A nanobody against a bacterial bulb-type lectin domain

How does a binder cover a surface that is partly greasy and partly charged? The site on this target, a bulb-type lectin domain-containing protein from Pseudomonadota, is made mostly of beta strands in which valine, leucine and isoleucine lie among arginine, lysine and aspartate. A partner has to bury the hydrocarbon while leaving the charges with water or a suitable neighbour.

The target sequence is: MGYDVHITRKENWFDKCGPAIALDEWKALTQSDPHMRLDGYASAVVGDGHVLRIDSAGLAVWTAYTGGGGSDCNAWFDFRQGNVVVKNPDGEILRKMWQLAQLLEAKVQGDECEVYGADGHVIL

The starting nanobody is: DVQLVESGGGLVQPGGSLRLSCAASGRIPDDYASGWFRQAPGKAREFVVAIKSDGVTVDAVSLEGRFTISRDNAKNTVYLQINSLRPEDTAVYYCASGYVDDLYELINPDGWAYWGQGTLVTVSS

Folding the sequences together gives this model.
Amino acid sequence: MGYDVHITRKENWFDKCGPAIALDEWKALTQSDPHMRLDGYASAVVGDGHVLRIDSAGLAVWTAYTGGGGSDCNAWFDFRQGNVVVKNPDGEILRKMWQLAQLLEAKVQGDECEVYGADGHVIL
Amino acid sequence: DVQLVESGGGLVQPGGSLRLSCAASGRIPDDYASGWFRQAPGKAREFVVAIKSDGVTVDAVSLEGRFTISRDNAKNTVYLQINSLRPEDTAVYYCASGYVDDLYELINPDGWAYWGQGTLVTVSS
Repeated sequence: MGYDVHITRKENWFDKCGPAIALDEWKALTQSDPHMRLDGYASAVVGDGHVLRIDSAGLAVWTAYTGGGGSDCNAWFDFRQGNVVVKNPDGEILRKMWQLAQLLEAKVQGDECEVYGADGHVIL
Repeated sequence: DVQLVESGGGLVQPGGSLRLSCAASGRIPDDYASGWFRQAPGKAREFVVAIKSDGVTVDAVSLEGRFTISRDNAKNTVYLQINSLRPEDTAVYYCASGYVDDLYELINPDGWAYWGQGTLVTVSS
């Protein structure tokens, strides 16, 4: 079980109605950022050597993320249903999410509707 | 009550292709994933491919992209297209559906709520 945080224009990230981020909007943003790589897929090792490929059209990597320390940890930003989602983001990623959210005229909201500020801490 | 029924299995030659179907009777929750597992004789049931409710697909890299999942919501049916069939693909293929949140739950058969009874695919010359 993980905890997701969302870049969303919606009042709550799970709302079925409300303003959505367009996929093409997100793609353009990632392509304009020199530290984002828009792959459209990701690979992950799970269990004892099983490797999975995830295909998602808006899946991007933040290549300047330092939390991995040269490890295989990746800062994946996934586009889902008009939002951008990161699983279990740390403070470094939360600050990046906030920066991207400003450019998208959006906010950063966790699974339980808490809102994150510029420093990566909850403000609402 | 939901039942999943696989069809389309049979005997095929190496290099051939086969399409399996999985029809659901009843309503599957909108946020459930659909997936395919397989089990060769004497081996554990292994993950093949899945499609999430939002259309994101996940497959096992070891299968080299030869297995493709698709979904027809109007027919309440999920498909598995198998290409470039090899003798090691011989197995019983199972359709599954469930709320599966992350990758290690996705490969774990215990996380899936509904299962078909399986369809046998045999690859021999």

Residues are numbered sequentially along each chain, without an antibody numbering scheme. Every structure here is a computed model, and every binding outcome is a prediction drawn from such models, not a measurement.

At the outset, the binder's T57 and D59 in CDR2 and framework V61 form backbone hydrogen bonds with the target's D55, R53 and V51, respectively. The binder's F47, V58, L103 and I107 together cover the target's V46, L52 and I54. Each mutant carries one swap in the binder and is compared with the reference, the best design up to that point.

True or false: D102→S, in CDR3, strengthens predicted binding. False; it becomes far weaker. The aspartate only grazes the target's M1, yet with serine the complex has no reliable modelled arrangement. So light a contact does not explain the loss, and the starting design remains the reference.

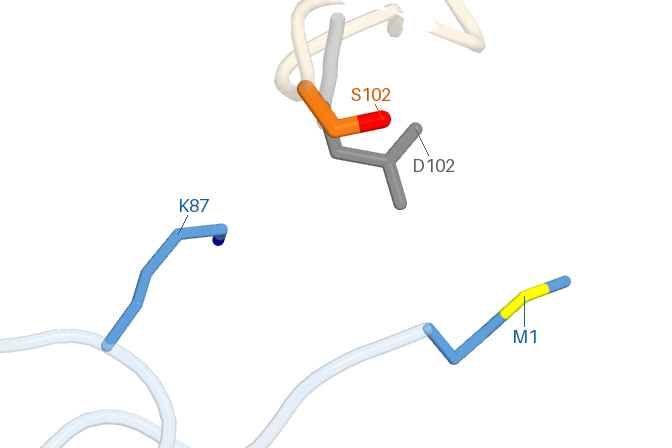
D102→S, laid onto the starting design's pose, near target M1 and K87, with the old side chain gray, the new one orange and target residues blue. In every panel, a dashed line is a polar contact in that particular model; the text goes by what most predictions agree on, which may be fewer bonds.

Should Y104→D, also in CDR3, be expected to bind worse than the reference? No, it should bind far better. The tyrosine just brushes the target's V46, whereas the aspartate hydrogen bonds to the backbone of target G47, in a loop. Elsewhere, binder D54 and D102 gain salt bridges to target R80 and K87, and binder V56 comes to rest against R80. The benefit may therefore come from a better seating of the whole interface. This mutant becomes the reference.

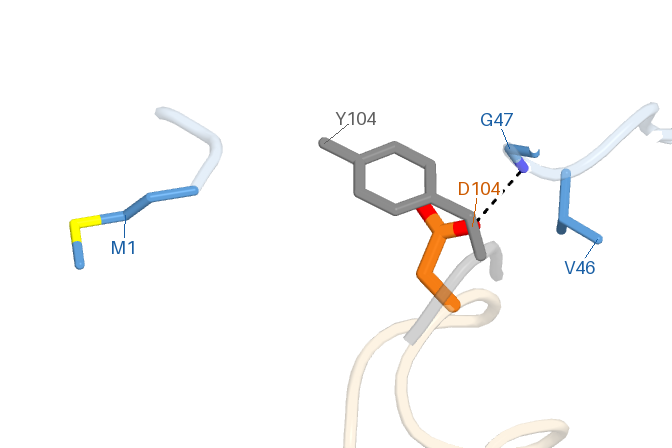
Y104→D with target M1, V46 and G47.

Does D104→I favour predicted binding or disfavour it? It disfavours it strongly. Isoleucine cannot make the side-chain hydrogen bond to target G47 and scarcely reaches V46. Binder I107 picks up a contact with target H50, but V56 leaves target R80 and the D102 bridge to K87 breaks. Part of the new seating seems to come undone, so D104 stays.

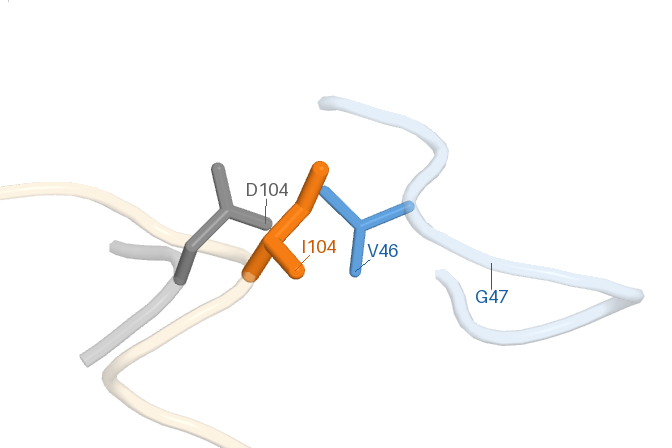
D104→I with target V46 and G47.

True or false: D59→Y, in CDR2, tightens binding in the model. False; it is much weaker. The aspartate sits near a fellow negative charge, target D55. Tyrosine removes that pairing, preserves the backbone bond to target R53, and adds hydrogen bonds and packing with both R53 and D55, while binder D102 loses its bridge to K87. Those local gains do not explain the result. Perhaps the ring is awkward to accommodate beside the paired strands.

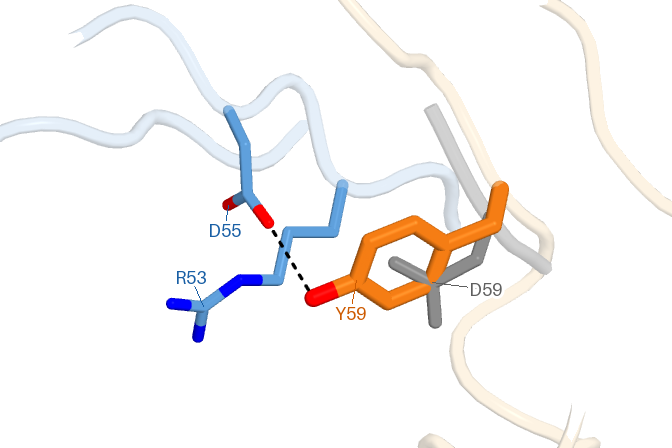
D59→Y with target R53 and D55.

Is the CDR2 mutant D54→E predicted to bind worse than the reference? Yes, worse. Glutamate carries the same charge and still lies against target Q81, but the salt bridge to R80 disappears, as does binder V56's contact with that arginine. One extra methylene apparently puts the carboxylate in the wrong place.

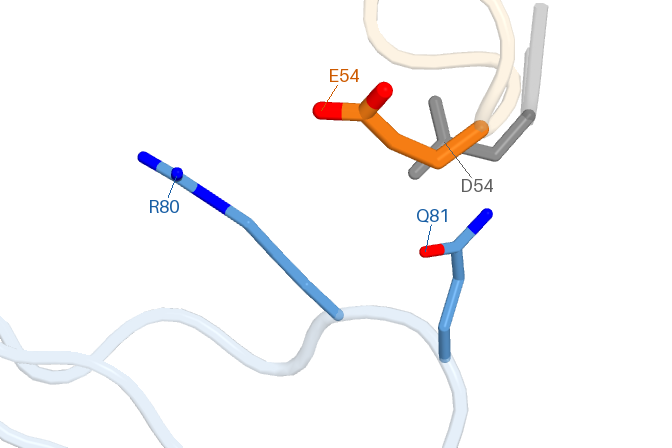
D54→E with target R80 and Q81.

Does L103→F, in CDR3, help or hinder modelled binding? It hinders it greatly. Leucine nestles against the target's V46, L52 and I54. Phenylalanine touches all three and reaches A44 too, while binder V56 gains a contact with target I54 and binder D101 bridges to K87. A longer contact list is no guarantee of a better fit: this patch may suit leucine's branched shape more than a broad, flat ring.

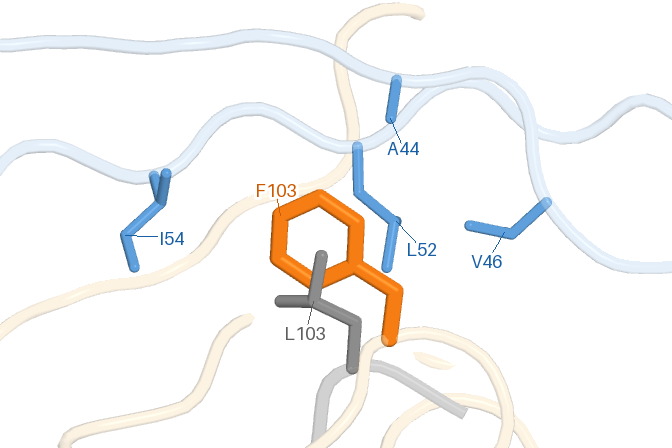
L103→F with target A44, V46, L52 and I54.

True or false: K52→Y, in CDR2, improves predicted binding. True, it improves. The lysine holds a positive charge near the target's positive R80, while the neutral tyrosine only skims that residue. Relief of repulsion is the likely reason. Binder D102 loses its bridge to target K87 here too, which suggests that this bridge is dispensable. Y52 joins D104 in the new reference.

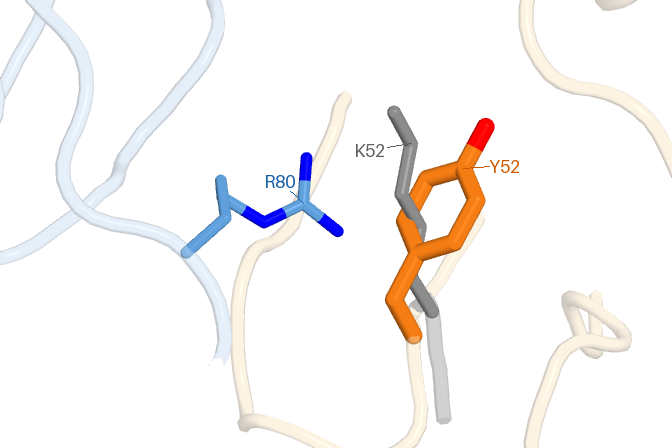
K52→Y with target R80.

Should we expect D59→A to bind worse than this reference? No, about the same. Alanine removes the negative charge beside target D55 and retains the backbone bond to R53. That repulsion seems to cost little, perhaps because water screens it, and the reference keeps D59.

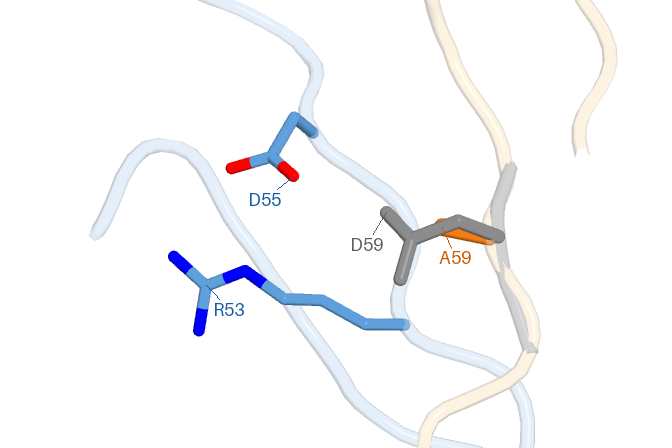
D59→A with target R53 and D55.

Does D59→T favour computed binding or disfavour it? Neither, it seems. Threonine also drops the charge and leaves the backbone bond to target R53 intact. Taken with alanine and tyrosine, this suggests that position 59 works through its main chain and accepts several compact side chains. The reference is unchanged.

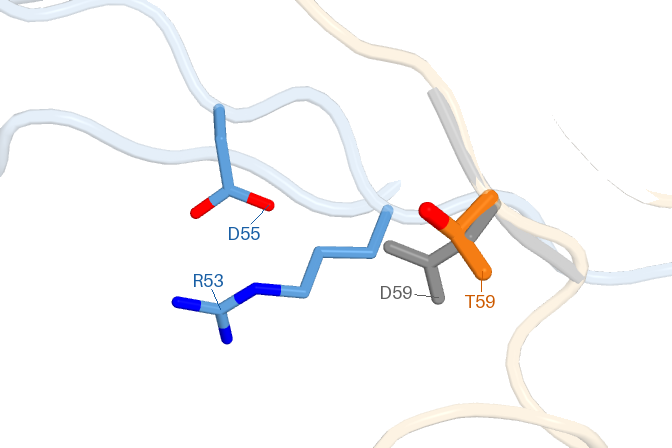
D59→T with target R53 and D55.

True or false: T57→S, in CDR2, strengthens predicted binding. False; it is essentially unchanged. Both residues form the same backbone hydrogen bond with target D55, so threonine's extra methyl group appears to contribute little. T57 stays.

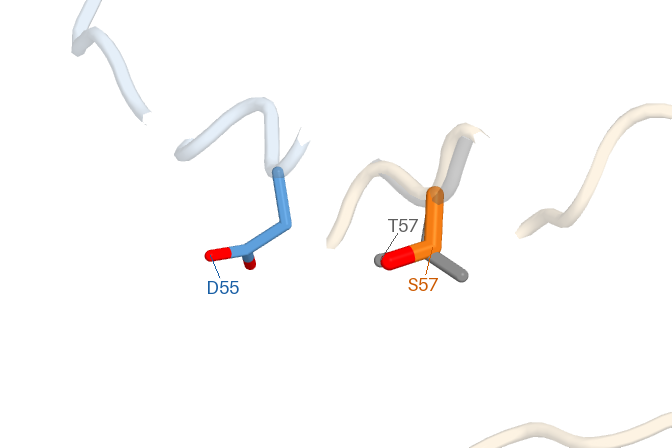
T57→S with target D55.

Would D54→T be expected to fall behind the reference? Yes, far behind. Threonine still leans on target Q81, but a hydroxyl cannot form the salt bridge to R80, and binder V56 loses touch with R80 as well. Binder D101 is no longer near the like-charged target D4, which evidently does not compensate.

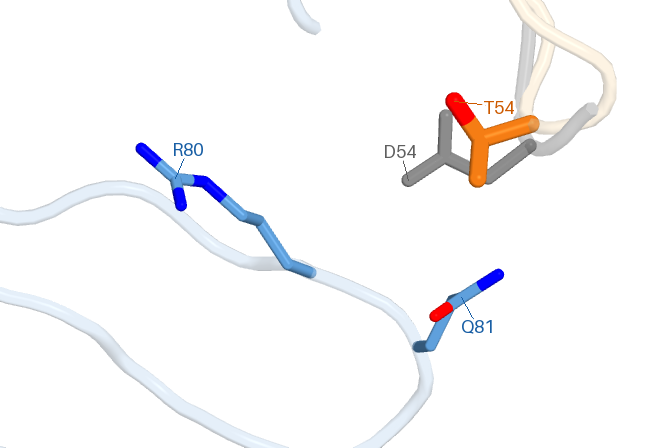
D54→T with target R80 and Q81.

Does D54→I favour binding in the model or disfavour it? It disfavours it heavily. Isoleucine lies against both target R80 and Q81, yet offers the arginine no countercharge. The binder's V56 and D101 change as they do with threonine. Hydrocarbon contact appears to be a poor substitute for the ion pair.

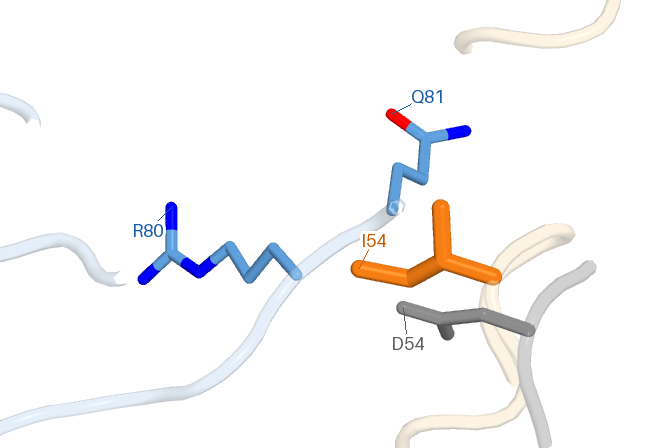
D54→I with target R80 and Q81.

True or false: L106→I, in CDR3, raises predicted affinity. False; it stays about level. Neither side chain keeps a consistent contact with the target. Salt bridges appear elsewhere, from binder D30 to target K16 and from binder D101 to target K87, but bring no evident benefit, and L106 is retained.

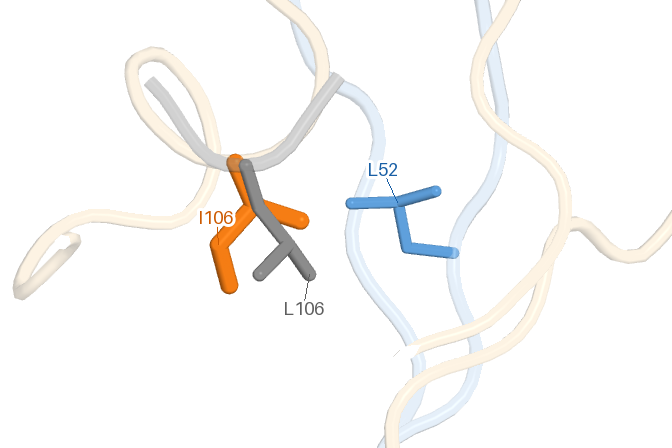
L106→I with target L52.

Is D54→G predicted to bind worse than the reference? Yes, far worse. With no side chain, the position hardly meets target Q81 and loses the bridge to R80, while binder V56 and D101 again part from target R80 and D4. All four replacements break this bridge, and the one that keeps the charge, glutamate, suffers least, albeit against an earlier reference. Both charge and reach probably matter.

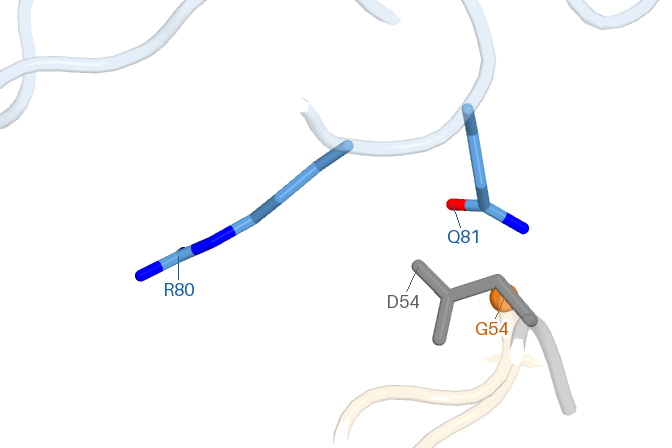
D54→G with target R80 and Q81.

Does D104→W favour predicted binding or disfavour it? Neither, apparently. In this reference the aspartate rests against target V46 and hydrogen bonds to the G47 backbone, whereas tryptophan touches both only lightly. The contacts do not explain the tie. Tyrosine and isoleucine fare far worse than aspartate, though in designs that still carry K52, so neither a required hydrogen bond nor a simple size limit describes this position. D104 stays.

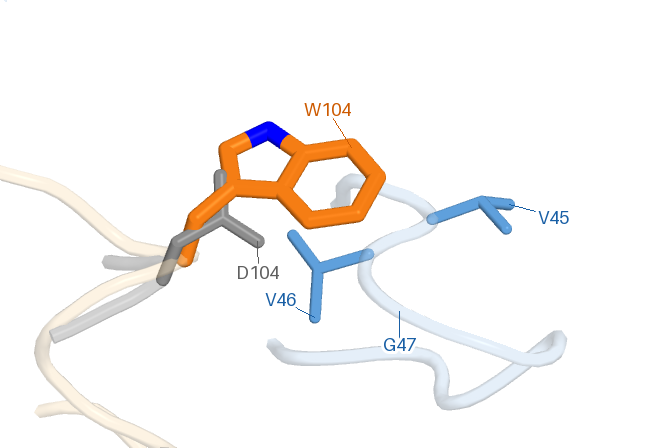
D104→W with target V45, V46 and G47.

The best design overall is K52→Y + Y104→D, which has a confidently modelled interface and is predicted to bind far better than the start.

Its sequence is: DVQLVESGGGLVQPGGSLRLSCAASGRIPDDYASGWFRQAPGKAREFVVAIYSDGVTVDAVSLEGRFTISRDNAKNTVYLQINSLRPEDTAVYYCASGYVDDLDELINPDGWAYWGQGTLVTVSS

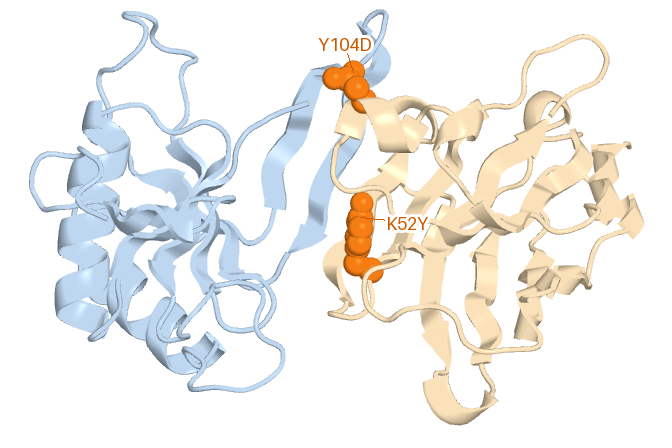
The final complex, with the target pale blue, the binder pale orange and the side chains that differ from the start as orange spheres.

What, then, does this target want? The predicted interface rests on backbone pairing between binder positions 57, 59 and 61 and target D55, R53 and V51. Compact side chains serve at 57 and 59, while tyrosine at 59 is disfavoured. Alongside, binder F47, V58, L103 and I107 cover the target's hydrophobic V46, L52 and I54. Of those four only 103 is varied, and the predictions favour leucine over phenylalanine.

Around target R80, the predictions favour aspartate at binder position 54, avoiding longer or uncharged replacements, and neutral tyrosine over positive lysine at 52. In CDR3 they favour aspartate over serine at 102, judged in the starting design alone, and aspartate over tyrosine or isoleucine at 104, where tryptophan is also tolerated. Throughout, they favour residues that suit their neighbours in shape and charge over ones that simply add contacts.